The target is 3-ketoacyl-ACP reductase from Haloferax profundi, and the sequence used may be a single domain of it.

Target sequence: MVNNAGIFRGEEFLDVREEGLQQFLDVNVKGVFFGSQVAAERMLDSDGGSIVNMSSIGSIRALGAYTAYDLTKGAVTSMTYSLADRFGDAGIRVNAILPGIIGTAMTEEDVPIVGTDHGDQYAKESIPMERFGRPEEVAEAALFLASDQSSYVNGESLVVDGGVTHTG

Starting minibinder: GPKPKIKADSLLSIFNPLIALSDDDDFDEFEDEMDDFFDDDDFDDDDLDEVEDDAVDQLGKFANSPNYDIRFMYEVAKAVLRRLRS

Predicted structure:
């Protein structure tokens, strides 16, 4: 998911430089790829487990103005499917969370986006639940996918977005 | 109903998206600390409380990252750890 105020104007696709794209790839793709690799190796050495990858609704709903970000989240979602297939017989589940717009409490970073007039109007017009999500709501989804309560959930793209992606 | 069970390696995987490749020393140190922490397969509530405080301290260096995903994952990771304490 992207920060709502700055990211709706996006970075012009034709102006993206190689170094800027590489930074997205290094963080959003390589971090998840090698983190999943470590997790899978440890789970193969034990009794399996559950890998929970953080993607975004940008992986399945293009916003048009942020192609590099959407590209990296598409990679994470696709990797999730590939790993779920590869390691299912080892008792390893692999799933992704696709958050929508989540408001954060940034006590050290000035004003949170939640509660601004612009943010509130966007949420009312664009999100069926008419509010931004909270980090705690994403955390609950992550814990569900990490726990035995989701023991038959594998290869899932779990959207956590207040209805943005699949309605409207 | 019954308390959900979460294996240590599964819990660790929630934090994997926080790791950036911008500083190999920081990445290796974080991974080593989490590996040492989750090598013990037997968690109880007392051990989890101590570990969650240390883990939140180790994650603090991500709070001011210029990368939105890192900051976002930091907030989710804090929420996960706090949820496990409650």
């Amino acid at each position: 998911m992207v920060n709502n105020a700055g990211i709706f104007r996006g970075e012009e696709f034709l102006d993206v430089r190689e170094e800027g794209l590489q930074q997205f790839l290094d963080v959003n793709v390589k971090g998840v790829f090698f983190g999943s690799q470590v997790a899978a190796e440890r789970m193969l050495d034990s009794d399996g487990g559950s890998i929970v990858n953080m993607s975004s609704i940008g992986s399945i709903r293009a916003l048009g103005a942020y192609t590099a970000y959407d590209l990296t989240k598409g990679a994470v979602t696709s990797m999730t499917y590939s790993l779920a297939d590869r390691f299912g017989d080892a008792g390893i589940r692999v799933n992704a969370i696709l958050p929508g717009i989540i408001g954060t409490a940034m006590t050290e970073e000035d004003v949170p986006i939640v509660g601004t007039d612009h943010g509130d109007q966007y949420a009312k017009e664009s999100i069926p639940m008419e509010r931004f999500g909270r980090p705690e709501e994403v955390a609950e989804a992550a814990l569900f996918l990490a726990s035995d309560q989701s023991s038959y959930v594998n290869g899932e793209s779990l959207v956590v977005d207040g209805g943005v992606t699949h309605t409207g | 109903g019954p308390k959900p069970k979460i294996k240590a390696d599964s819990l660790l995987s929630i934090f994997n998206p926080l790791i950036a490749l911008s500083d190999d020393d920081d990445f290796d140190e974080f991974e080593d600390e989490m590996d040492d922490f989750f090598d013990d397969d037997d968690f109880d509530d007392d051990d989890l409380d101590e570990v969650e405080d240390d883990a939140v301290d180790q994650l603090g260096k991500f709070a001011n990252s210029p990368n939105y995903d890192i900051r976002f994952m930091y907030e989710v990771a804090k929420a996960v750890l706090r949820r496990l304490r409650s």

The site spans the target's helical stretches Val27 to Met43 and Pro135 to Ala146, the strand Gly49 to Met54, and nearby loops. The binder meets it mainly through its N-terminal loop and helices 1 and 4. All structures and binding outcomes here are computational estimates, and none has been measured. Each candidate is compared with the reference, the best design so far, beginning with the starting minibinder.

## Candidate 1

The predicted effect of L11R/A20V/F38L is negative. In helix 1, binder Leu11 grazes target Leu143, whereas Arg11 finds no lasting partner, and Val20 gains a contact with target Phe34. Position 38 stays off the interface. Binder Lys5 loses a hydrogen bond to target Asp148 and binder Ile14 leaves target Ala142, which may outweigh the gains.

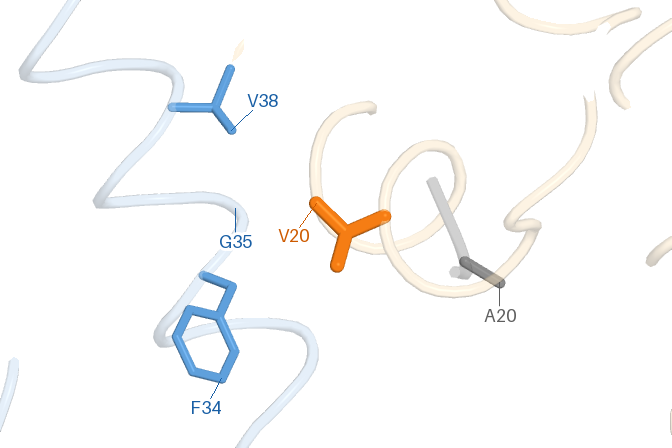
A20V near target Phe34, Gly35 and Val38, with the old side chain gray, the new one orange and target residues blue. Each close-up shows one of several predicted models, with close polar atoms joined by dashes; a bond that most other predictions lack is treated as absent in the text.

## Candidate 2

N64Q/Y68W leaves computed binding about level. Binder position 64 engages nothing either way. In helix 4, Tyr68 brushes target Ile102, while the larger Trp68 lies against target Met1. Gains elsewhere are perhaps offset by losses, including the salt bridge from binder Asp9 to target Arg42.

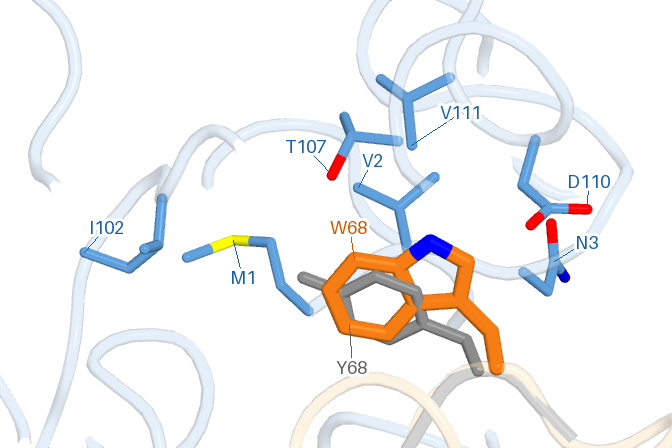
Y68W with target Met1, Ile102 and neighbouring residues.

## Candidate 3

With S10R, computed binding goes down. Binder Ser10, in helix 1, hydrogen-bonds to the backbone of target Ser50. Arginine gives that up for a bond to the backbone of target Ala146 and a salt bridge with target Asp148, but brings its charge close to target Arg93. Binder Pro4 and Lys5 also lose their hold on target Gln149 and Asp148, suggesting that the long side chain dislodges the N-terminal loop.

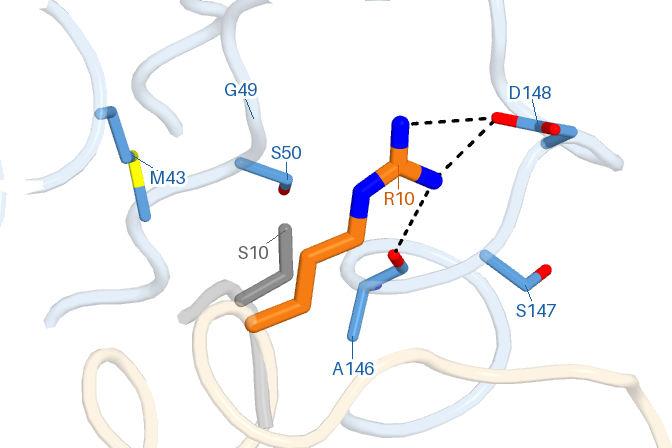
S10R among target Ser50, Ala146 and Asp148.

## Candidate 4

E33S/D69E ranks better and becomes the reference. Binder position 33, in helix 2, is off the interface before and after. In helix 4, Glu69 keeps the salt bridge that Asp69 makes with target Lys73, and trades hydrogen bonds to target Asn28 and Tyr69 for contact with target Val27 and Asn28. The longer acid may fit more comfortably, though neither replacement is tested alone.

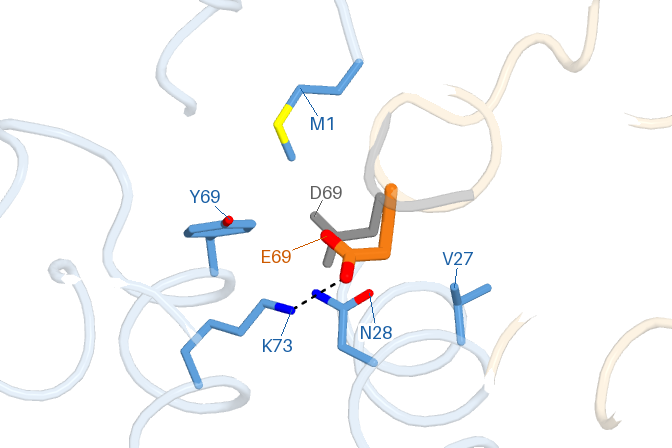
D69E with target Val27, Asn28, Tyr69 and Lys73.

## Candidate 5

Computed binding drops sharply with K7L/R71S/L84M. In the reference, binder Lys7 hydrogen-bonds to the backbone of target Asp47, binder Arg71 pairs with target Asp110, and binder Leu84 rests against target Leu143. The candidate cannot be placed reliably on the target, so its contacts are unknown. Disturbing three separate attachments at once may be too much.

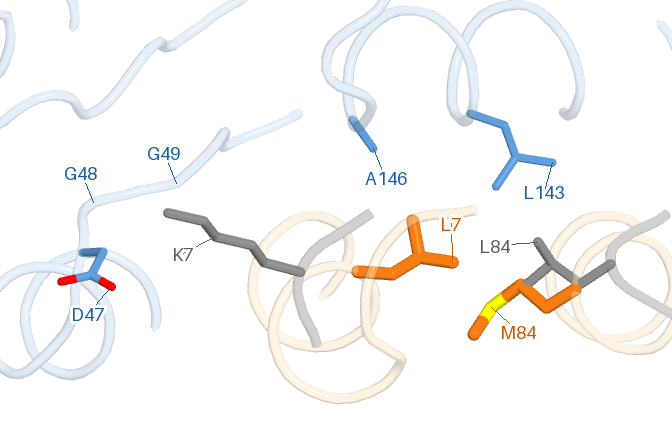
K7L and L84M with target Asp47, Gly48, Gly49, Leu143 and Ala146.

## Candidate 6

V56I/Y68P ranks about even with the reference, which is kept. Binder position 56, in helix 3, remains clear of the target. Tyr68 touches target Phe8, and Pro68 touches the adjacent target Ile7 instead. Proline is often tolerated near the start of a helix, which may explain why so different a residue is accepted.

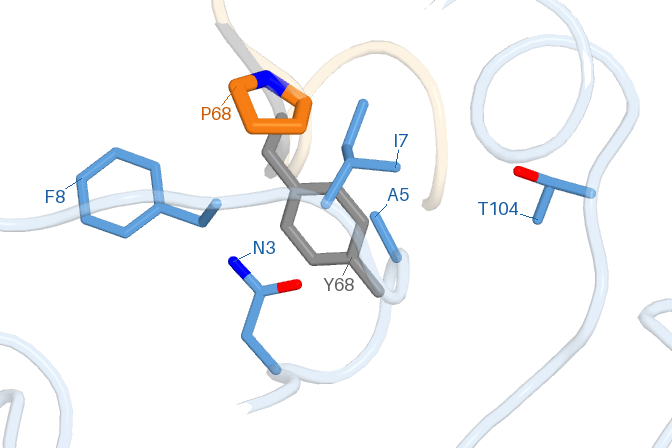
Y68P beside target Ile7 and Phe8.

## Candidate 7

For I6V/V80I, the predicted effect is negative. Binder Val6 keeps the contacts of Ile6 with target Ala146 and Ser147, and binder Ile80 keeps those of Val80 with target Ala139 and Leu143. Binder Pro4, however, leaves target Gln149. The smaller residue at 6 may seat the loop less firmly, but the contacts offer little explanation.

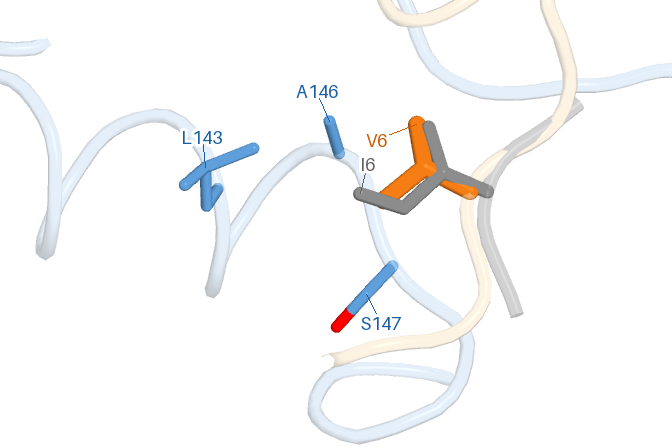
I6V beside target Leu143, Ala146 and Ser147.

## Candidate 8

A20G/V76E ranks worse. Binder Ala20 sits against target Gly31, which Gly20 hardly reaches, and glycine also tends to weaken a helix. Binder Glu76 retains the contact of Val76 with target Val138, adds target Pro135 and hydrogen-bonds to the backbone of target Ala139. Burying an acid in this nonpolar patch is probably costly, and binder Glu75 and Ala79 lose contacts nearby.

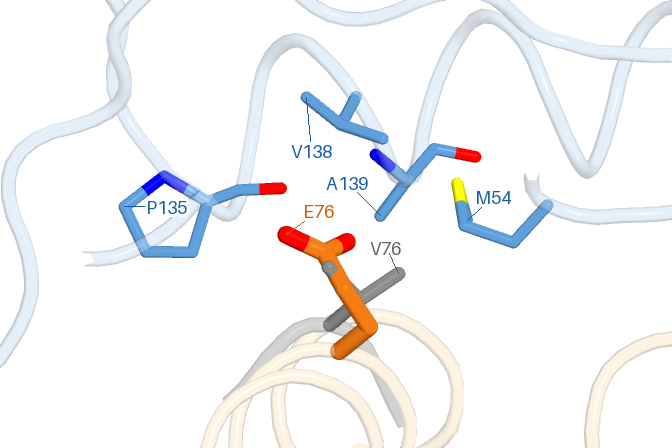
V76E among target Met54, Pro135, Val138 and Ala139.

## Candidate 9

K5N/S10W/L84W has a large negative predicted effect. Binder Asn5 lacks the hydrogen bonds of Lys5 to target Asp148, and binder Trp84 lacks the contact of Leu84 with target Leu143. Binder Trp10 abandons target Ser50 for Ala142, Leu143 and Ala146, while binder Pro4, Ile6 and Lys7 all lose contacts. As with arginine, bulk at position 10 may be prying the loop away.

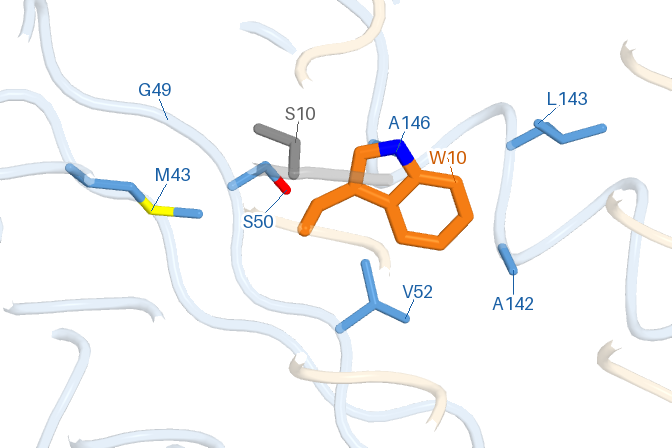
S10W with target Ser50, Ala142, Leu143 and Ala146.

## Candidate 10

Computed binding goes up with S22M/Y68P/V80I, and all three carry into the new reference. Binder position 22, in a loop, has no target partner either way, and Pro68 gives up the contact of Tyr68 with target Phe8. Binder Ile80 covers target Ala139 and Leu143 as valine does, while binder Ile6 now reaches Leu143 too. A fuller hydrophobic cluster is plausible, but Y68P and V80I each appear earlier in candidates that bring no gain, so no single replacement can take the credit.

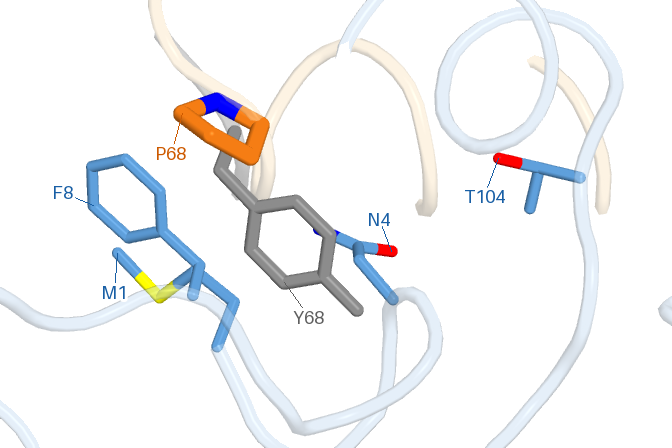
Y68P near target Met1, Asn4, Phe8 and Thr104.

## Candidate 11

K7E/N64D/E69Y ranks below the reference. Binder Lys7 has a hydrogen bond and a salt bridge to target Asp47, and Glu7, now of like charge, keeps neither. Binder position 64 stays unengaged. Binder Tyr69 touches target Asn28 and hydrogen-bonds to target Lys73, but cannot form the salt bridge that Glu69 does. Losing two charge pairs is the likely cost.

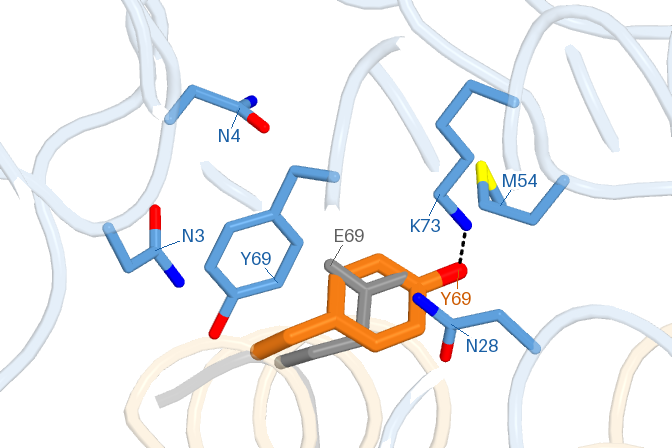
E69Y with target Asn28, Tyr69 and Lys73.

## Candidate 12

E31Q/R71F/R83Y sends computed binding down. The binder loses three salt bridges: Glu31 with target Arg42, Arg71 with target Asp110, and Arg83 with target Glu140. Gln31 only skims Arg42, Phe71 lies along target Thr104, Ala105 and Met106, and Tyr83 keeps the contact with target Leu143. The aromatic contacts apparently do not repay the lost charge pairing.

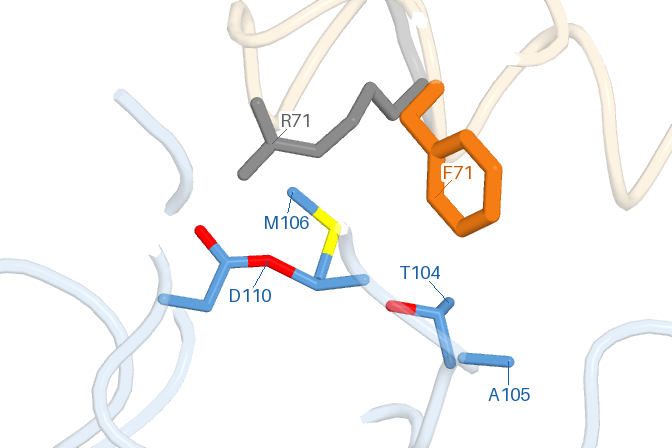
R71F with target Thr104, Ala105, Met106 and Asp110.

## Candidate 13

The predicted effect of L21Q is positive, making this the reference. Binder Leu21, in helix 1, has no consistent target contact, and Gln21 merely grazes target Val27. Binder Lys5 and Glu69 each lose an interaction, so the contacts do not explain the gain. A polar residue may simply suit this edge of the interface.

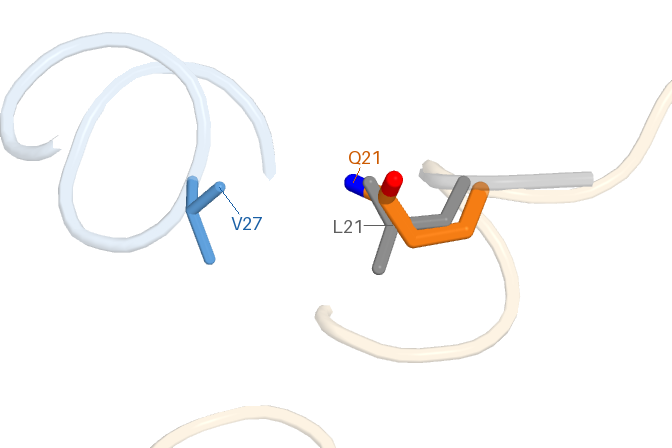
L21Q near target Val27.

## Candidate 14

On its own, F72I ranks worse. Binder Phe72, in helix 4, reaches target Asn3, Met54, Pro99 and Ile102, while Ile72 holds none of them. The shorter, branched side chain probably cannot fill the space the ring occupies, despite contacts gained elsewhere.

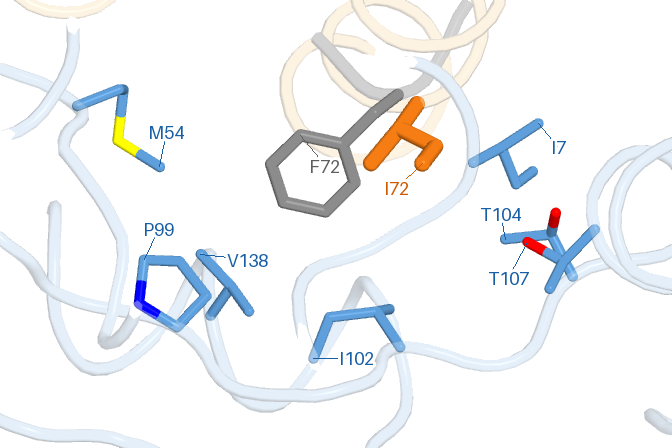
F72I with target Met54, Pro99, Ile102 and neighbouring residues.

## Candidate 15

L11V is predicted to be roughly neutral, and the reference stands. Binder Val11, like Leu11, only brushes target Leu143. Such a marginal contact seems indifferent to a modest change in hydrophobic size.

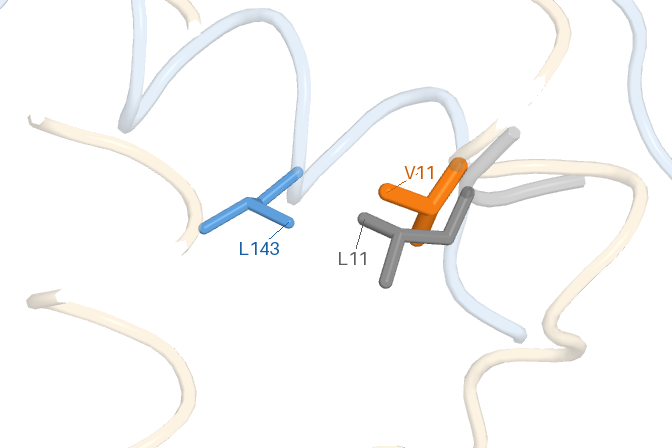
L11V near target Leu143.

## Final design

The best design overall is candidate 13, carrying L21Q/S22M/E33S/Y68P/D69E/V80I. It ranks far better than the start in predicted binding, and its interface is modelled with confidence.

Final sequence: GPKPKIKADSLLSIFNPLIAQMDDDDFDEFEDSMDDFFDDDDFDDDDLDEVEDDAVDQLGKFANSPNPEIRFMYEVAKAILRRLRS

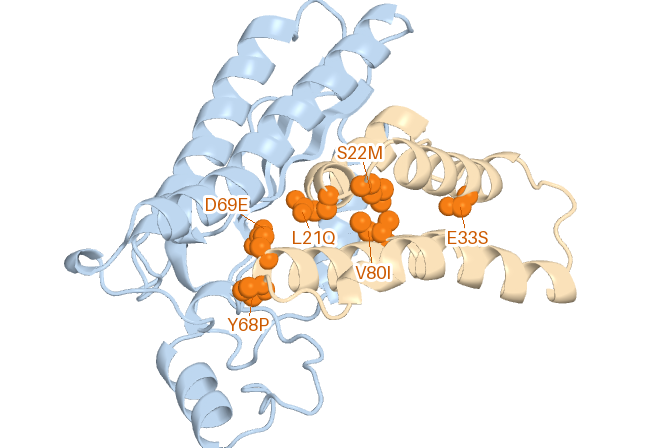
The final complex, with the target pale blue, the binder pale orange and side chains that differ from the start as orange spheres.

## What the target wants

The predictions favor a hydrophobic face on binder helix 4: an aromatic Phe72 against target Met54, Pro99 and Ile102, a nonpolar Val76 against target Val138, and aliphatic residues at 80 and 84 against target Leu143. In helix 1, they favor a small Ser10 which, with Ser13, hydrogen-bonds to the backbone of the target strand at Ser50 and Val52. The binder's loop from Pro4 to Lys7 is best kept seated against target Ala146 to Gln149 and Asp47.

Around this core, the predictions favor complementary charges, although that evidence comes from combined replacements. Binder acids at 31 and 69 face target Arg42 and Lys73, and basic residues at 7, 71 and 83 face target Asp47, Asp110 and Glu140. Binder position 68 tolerates varied side chains, 11 accepts leucine or valine, and 21 does better with glutamine than leucine.

The changes to avoid, by these predictions, are bulk at binder position 10, loss of the ring at 72 and, less certainly, an acid at 76 or the removal of several salt bridges together.